Scientist: The target is antibiotic biosynthesis monooxygenase: MISIGLYYDVIPGKEKEFEEVFNAVRSSLEGSKGFVSAILYRRVDKPNSYLIYSEWESLEDFKEFTRSRPFRDVTSNGRKILERTPYNKVYQLLNASDEG

The starting minibinder is: SMRRRAKMKAAEAAYNYLDAMSQGKVNEEVERAVKEFLRAFREAEENPTEETYRRLEEASERLEEAIERAMQ

Modelled complex:
Amino acid sequence: MISIGLYYDVIPGKEKEFEEVFNAVRSSLEGSKGFVSAILYRRVDKPNSYLIYSEWESLEDFKEFTRSRPFRDVTSNGRKILERTPYNKVYQLLNASDEG
Amino acid sequence: SMRRRAKMKAAEAAYNYLDAMSQGKVNEEVERAVKEFLRAFREAEENPTEETYRRLEEASERLEEAIERAMQ
């Protein structure tokens, strides 16, 4: 089981739209193969900064889901523009088996 | 299944929009497309029919195309 943290700084004024789009993602993925869960967090001290915390059975399942891969698109272009672009971190759940 | 295909396309389009939004690559075309997408998504949730899923799939595709142009 793989945990993925996706970090977004949303344009001020677009927070509600971002939240609605996230809800569309989560609702559409429920019951899909390899998807376990997704939870949206917002920073209290920076309300346009979000974390999408998701769980997938494998990294391959996550990669199959999305054609646009934020960390891949940023690095694969060779024109890295900003350090403040979205990024992800892949986490392994401690005390949990990958066996299923 | 049309429902499952429409949902997967919607999830992908919405995810790609989140990425474009946080990269500052949302222009007026993308913004209009996402508003149409959210409307279609809400209608399909409230009234799940072949027609609402077809409209959702179309809105998802238009959003994806707008994002691709903005990413160029």
């Amino acid at each position: 089981m793989i945990s993925i943290g996706l970090y977004y700084d949303v344009i001020p004024g677009k927070e509600k739209e971002f939240e609605e789009v996230f809800n569309a993602v989560r609702s559409s993925l429920e019951g899909s193969k390899g998807f376990v869960s997704a939870i949206l967090y917002r920073r209290v001290d920076k309300p346009n900064s979000y974390l999408i915390y998701s769980e997938w059975e494998s990294l391959e399942d996550f990669k199959e889901f999305t054609r646009s891969r934020p960390f891949r698109d940023v690095t694969s272009n060779g024109r890295k523009i900003l350090e403040r672009t979205p990024y992800n971190k892949v986490y392994q759940l401690l005390n949990a088996s990958d066996e299923g | 299944s049309m429902r499952r295909r429409a949902k997967m396309k919607a999830a992908e389009a919405a995810y790609n929009y989140l990425d474009a939004m946080s990269q500052g690559k949302v222009n007026e075309e993308v913004e209009r497309a996402v508003k149409e997408f959210l409307r279609a998504f809400r209608e399909a949730e409230e009234n799940p029919t072949e027609e609402t899923y077809r409209r959702l799939e179309e809105a998802s595709e238009r959003l994806e195309e707008a994002i691709e142009r903005a990413m160029q």

Colleague: Every structure and outcome here is predicted, and none is measured.

Scientist: What does Ala11Leu with Phe41Trp do? Binder Ala11 sits against target Leu29 and Phe65, and binder Phe41 against target Ala24.

Colleague: It gives a far poorer predicted binder, so the start remains the reference, our running best. The variant cannot be placed reliably. Crowding is plausible, but either substitution could be responsible.

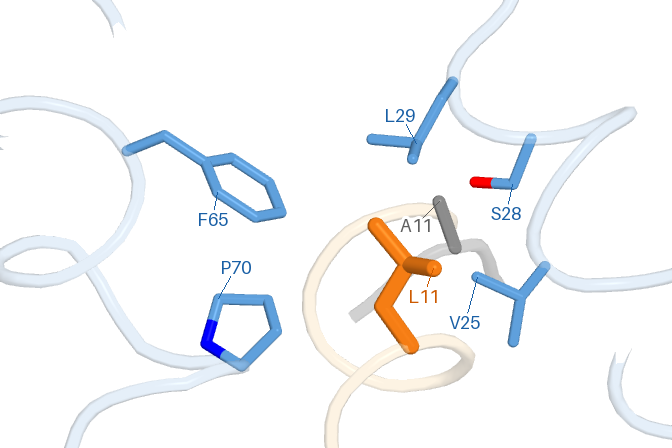
Ala11Leu near target Leu29 and Phe65, with the old side chain gray, the new orange and target residues blue. The close-ups each come from a single predicted structure, whose polar contacts are dashed; the description keeps to bonds found in a majority of the models.

Scientist: And Tyr15Met, in helix 1? The tyrosine contacts target Leu6, Phe65 and Thr66.

Colleague: This is a better predicted binder and becomes the reference. Methionine meets target Val25, Phe65 and Arg69, while binder Asp19 gains a hydrogen bond to target Tyr8. A nonpolar side chain probably suits this largely hydrophobic patch.

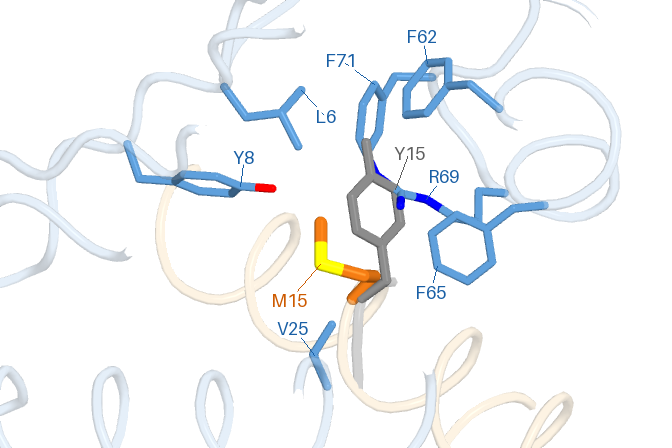
Tyr15Met near target Val25, Phe65 and Arg69.

Scientist: What about Glu12Phe? The glutamate lies against target Phe65 and hydrogen-bonds to target Ser68.

Colleague: That makes a poorer predicted binder. The ring still touches target Phe65 but loses the hydrogen bond, which likely matters.

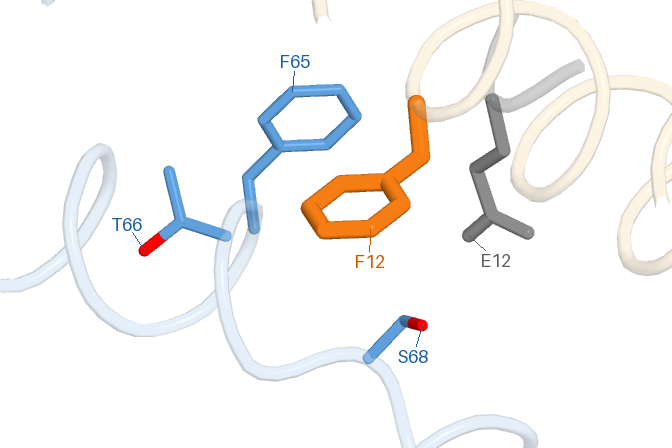
Glu12Phe beside target Phe65 and Ser68.

Scientist: How does Ala14Gly fare? The alanine only grazes target Val21 and Val25.

Colleague: It is a better predicted binder, and the new reference. Glycine grazes the same residues, so the contacts don't explain the gain.

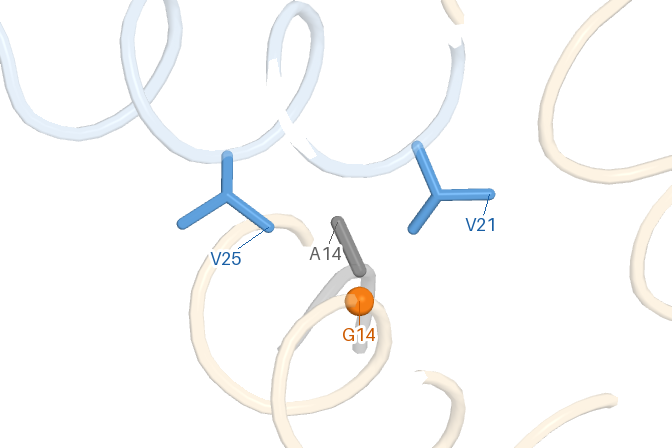
Ala14Gly opposite target Val21 and Val25.

Scientist: And Met15Phe, where methionine touches target Val25, Phe65 and Arg69?

Colleague: Predicted binding is about the same, so methionine stays. Phenylalanine contacts target Leu6, Phe65 and Thr66, as tyrosine does. Tyrosine's drawback may therefore be its hydroxyl, though the intervening Ala14Gly clouds the comparison.

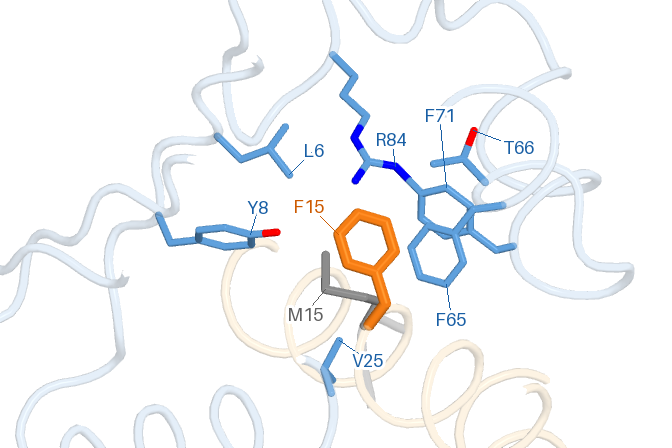
Met15Phe near target Leu6, Phe65 and Thr66.

Scientist: Binder Gln23 has no lasting target contact. What does Gln23Asp do?

Colleague: It yields a comparable predicted binder and isn't kept. Aspartate merely brushes target Leu82, probably too lightly to matter.

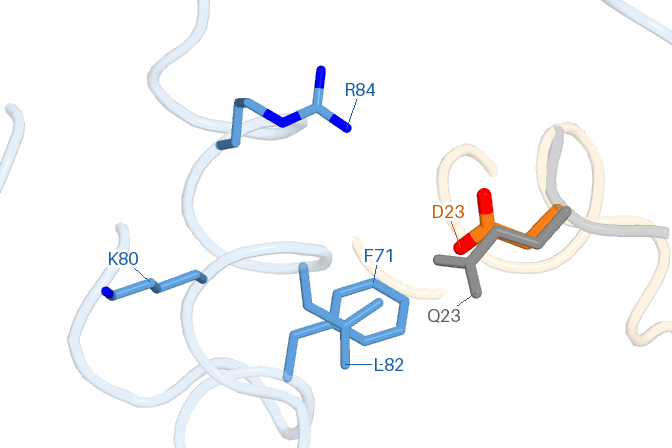
Gln23Asp near target Leu82 and Arg84.

Scientist: In helix 3, binder Met71 rests on target Arg72. What about Met71Leu?

Colleague: Predicted binding hardly moves, and the reference stands. Leucine touches target Ile81 instead, apparently trading one peripheral contact for another.

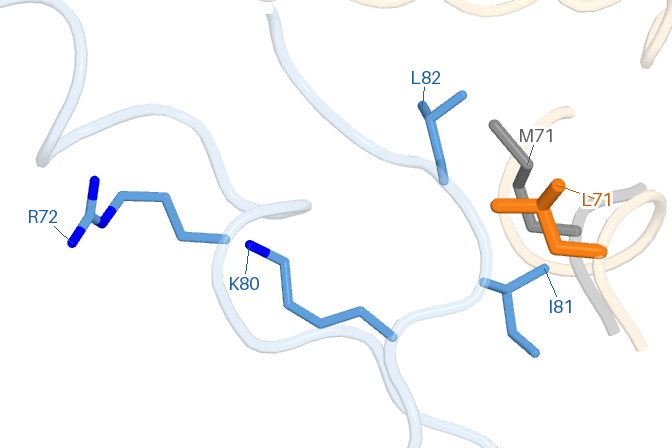
Met71Leu near target Arg72 and Ile81.

Scientist: The next trial pairs Glu12Gln with Glu68Lys. Binder Glu12 touches target Phe65 and Arg69 and hydrogen-bonds to target Ser68, while binder Glu68 skims target Arg72.

Colleague: The pair makes a better predicted binder, and both enter the reference. Glutamine keeps the serine bond and adds one to the backbone of target Phe65, plausibly because its amide can donate where glutamate cannot. Lysine meets target Pro70, and binder Met8 reaches target Leu29. Neither substitution can take sole credit.

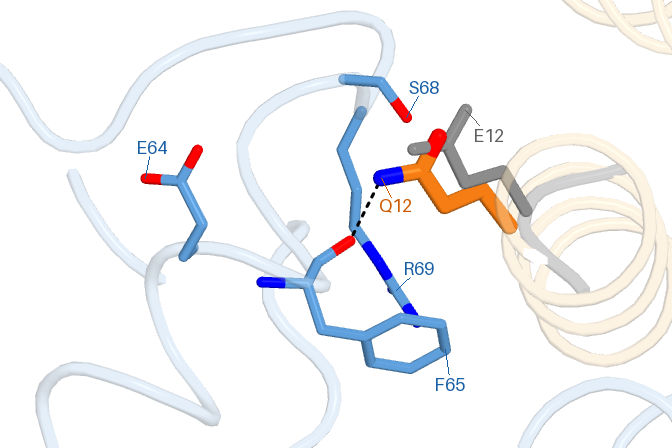
Glu12Gln beside target Phe65, Ser68 and Arg69.

Scientist: What about Lys7Arg with Asp19Phe? The lysine touches target Ser28. The aspartate hydrogen-bonds to target Tyr8 and forms a salt bridge with target Arg69.

Colleague: The result is a poorer predicted binder. Arginine adds a hydrogen bond to the backbone of target Ser27, but phenylalanine exchanges both polar links for contact with target Thr85. That loss is a likely cause, though it isn't isolated here.

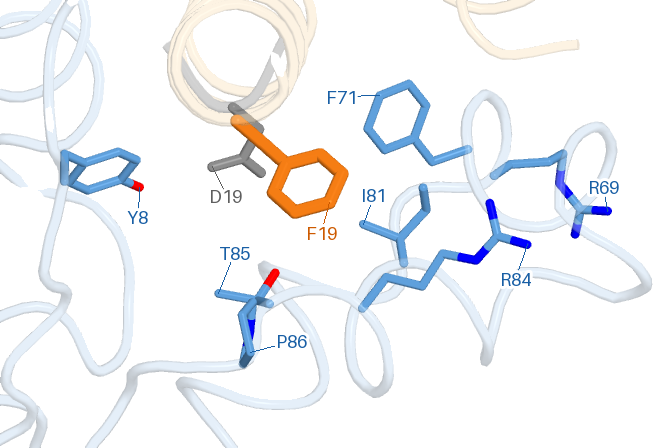
Asp19Phe near target Tyr8, Arg69 and Thr85.

Scientist: And Met71Ala? In this reference, the methionine has no consistent target partner.

Colleague: It is an equivalent predicted binder and isn't adopted. Alanine has no partner either, suggesting the position contributes little.

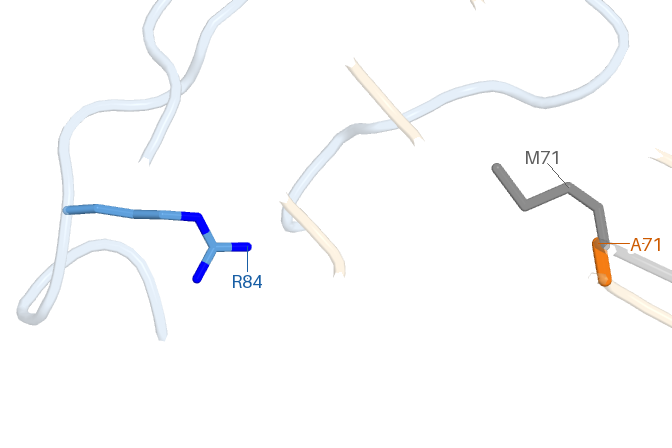
Met71Ala with target Arg84.

Scientist: Binder Met15 now contacts target Val25, Ile52 and Phe65. How does Met15Leu compare?

Colleague: The two are similar predicted binders, and methionine remains. Leucine retains only target Phe65, while binder Leu18 picks up target Tyr8. The site seems to accept several nonpolar shapes.

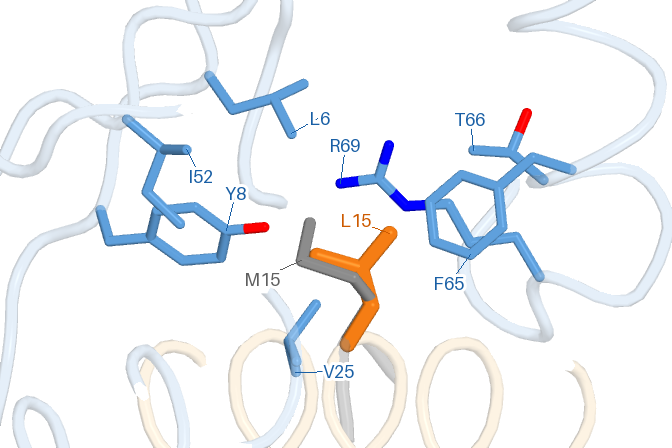
Met15Leu near target Val25, Ile52 and Phe65.

Scientist: What of Ala11Leu with Met21Tyr? The alanine touches target Leu29 and Phe65, and the methionine target Lys14, Glu17 and Phe18.

Colleague: Together they give a far poorer predicted binder. Leucine adds target Ser28 and tyrosine reaches target Val10, but the binder shifts, and its Gln12 loses the backbone hydrogen bond. Extra bulk at either position may displace the helix.

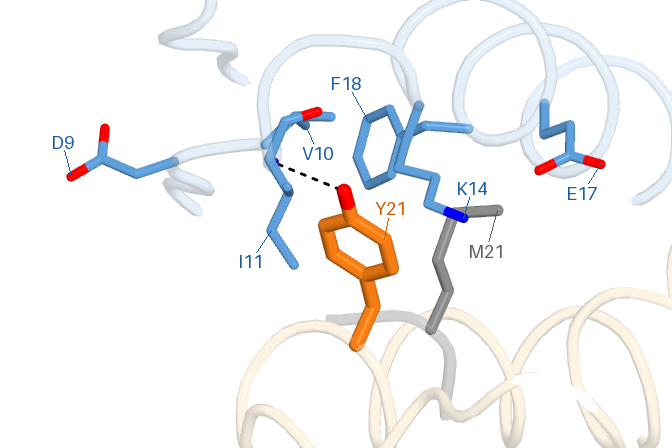
Met21Tyr near target Val10, Lys14 and Phe18.

Scientist: And Tyr17Val with Met71Leu? The tyrosine lies against target Glu17 and Val21, hydrogen-bonding to the glutamate. The methionine lacks a steady contact.

Colleague: This variant is a poorer predicted binder. Valine keeps only target Val21, and leucine touches target Phe71. Since Met71Leu alone is neutral in an earlier trial, losing tyrosine's bond and packing is the likelier cause.

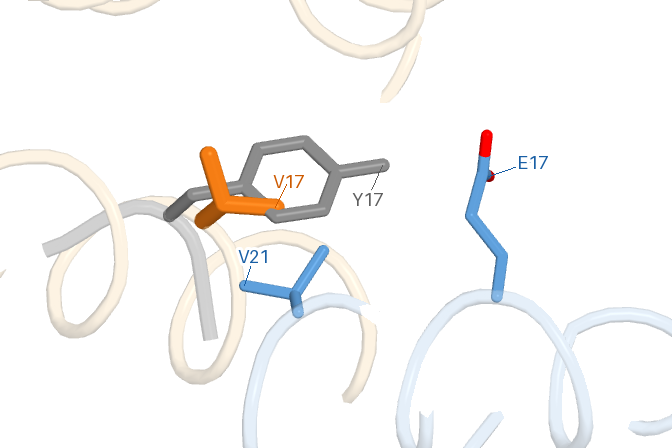
Tyr17Val beside target Glu17 and Val21.

Scientist: How about Gln12Tyr with Leu38Lys? The glutamine hydrogen-bonds to target Phe65 and Ser68, and the leucine, in helix 2, touches target Val21.

Colleague: A poorer predicted binder results. Tyrosine touches both partners without bonding to either, while lysine keeps the valine contact and forms salt bridges with target Glu17 and Glu20. These bridges may not repay the lost hydrogen bonds, but the effects can't be separated.

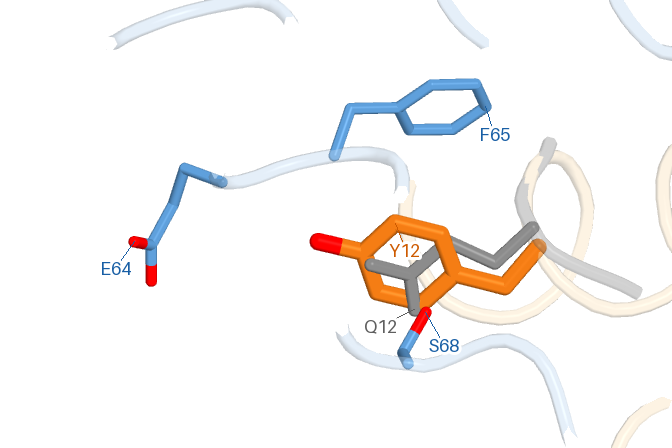
Gln12Tyr beside target Phe65 and Ser68.

Scientist: What does Ala11Met do alone, where alanine meets target Leu29 and Phe65?

Colleague: It makes a far poorer predicted binder. Methionine has the same partners, but binder Met8 loses target Leu29, and binder Tyr17 loses its hydrogen bond to target Glu17. There seems to be room only for a small residue, which fits both Ala11Leu trials.

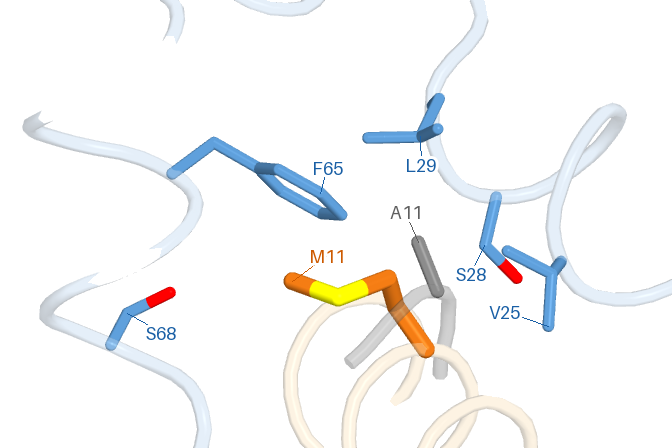
Ala11Met near target Leu29 and Phe65.

Scientist: And Tyr17Arg, replacing the ring that contacts target Glu17 and Val21?

Colleague: That is a much poorer predicted binder. Arginine keeps the valine contact and forms a salt bridge with target Glu17, but also approaches target Lys14. Charge repulsion and the missing ring probably outweigh the bridge.

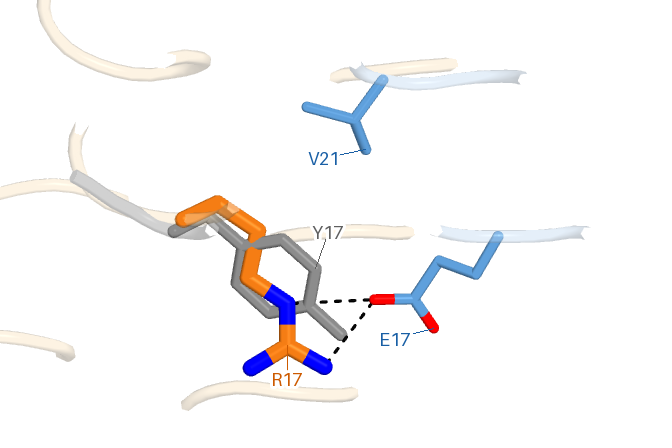
Tyr17Arg beside target Glu17 and Val21.

Scientist: What happens with Asp19Ile? The aspartate's partners are still target Tyr8 and Arg69.

Colleague: The design becomes a far poorer predicted binder. Isoleucine scarcely reaches either, and binder Ser22 loses its hydrogen bond to the backbone of target Asp9. This site appears to need the carboxylate's polar links.

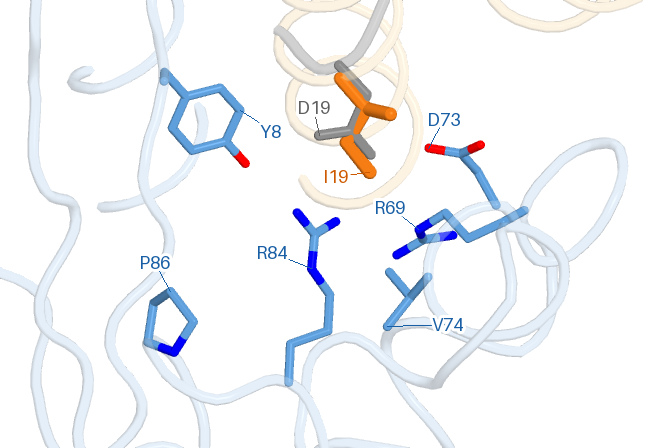
Asp19Ile near target Tyr8 and Arg69.

Scientist: What about Val34His with Phe37Tyr, in helix 2? The valine lightly touches target Glu17 and Val21, and the phenylalanine rests on target Ala24.

Colleague: They produce a far poorer predicted binder. With no reliable placement, there are no contacts to explain it. Larger, more polar groups may disturb the packing here.

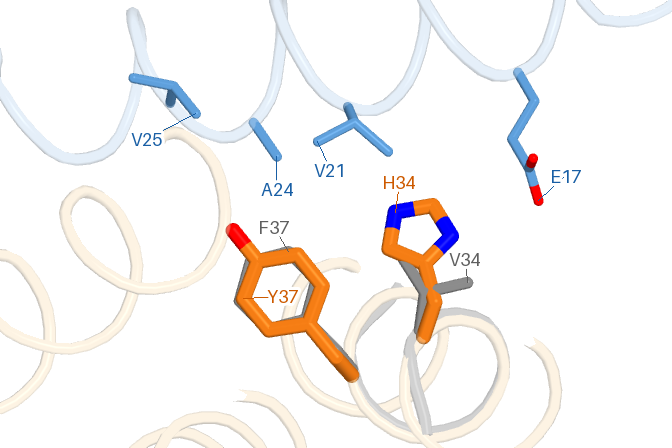
Val34His and Phe37Tyr, overlaid on the reference pose, near target Glu17, Val21 and Ala24.

Scientist: And Lys7Thr with Leu18Phe? The lysine touches target Ser28, and the leucine target Phe18, Val21 and Phe22.

Colleague: This is a poorer predicted binder. Threonine keeps the serine contact, and phenylalanine adds target Tyr8, Val25 and Ile52. However, binder Asp19 and Ser22 lose their hydrogen bonds. The ring may crowd them, though threonine could contribute.

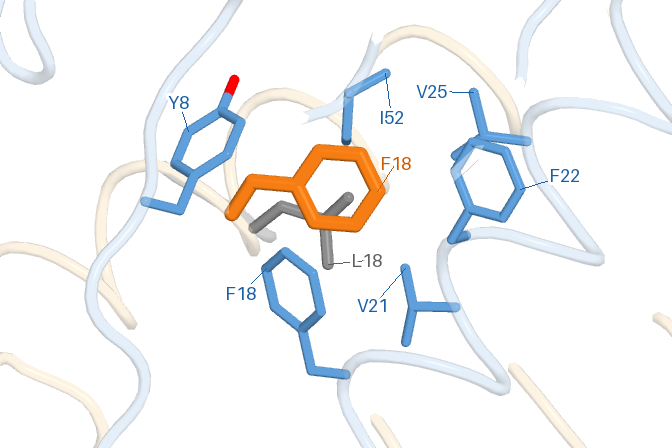
Leu18Phe among target Tyr8, Phe18, Phe22 and Ile52.

Scientist: Which design is best overall?

Colleague: The reference carrying Glu12Gln, Ala14Gly, Tyr15Met and Glu68Lys, a far better predicted binder than the start: SMRRRAKMKAAQAGMNYLDAMSQGKVNEEVERAVKEFLRAFREAEENPTEETYRRLEEASERLEEAIKRAMQ

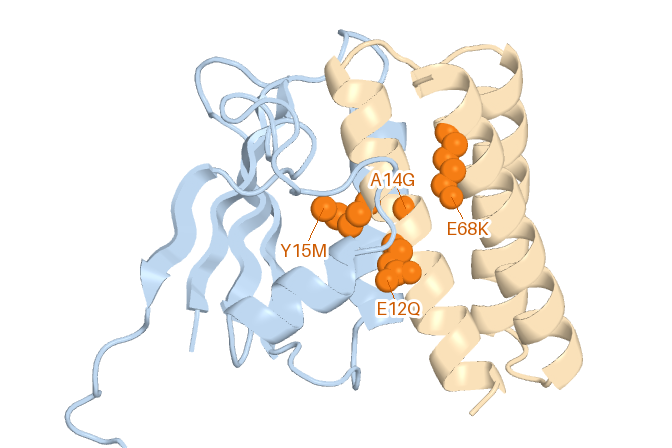
The final complex, with the target pale blue, the binder pale orange and side chains differing from the start as orange spheres.

Scientist: What does this target want from a binder?

Colleague: The predictions favor an interface carried mainly by helix 1, with binder Met8, Ala11, Met15 and Leu18 covering the hydrophobic surface around target Val21, Leu29 and Phe65. They favor small residues at binder positions 11 and 14, and methionine, leucine or phenylalanine at 15.

Around that core, they favor matched polar groups: binder Gln12 for target Ser68 and the Phe65 backbone, binder Tyr17 for target Glu17, and binder Asp19 for target Tyr8 and Arg69. Binder Phe37, Leu38 and Phe41 add nonpolar support, while the benefit of binder Gln12 and Lys68 is seen only jointly. Binder positions 23 and 71 seem tolerant.

They disfavor bulk at binder position 11, aromatic rings at 12, arginine or valine at 17 and hydrophobic residues at 19. Added contacts tend not to improve predicted binding when they cost existing hydrogen bonds.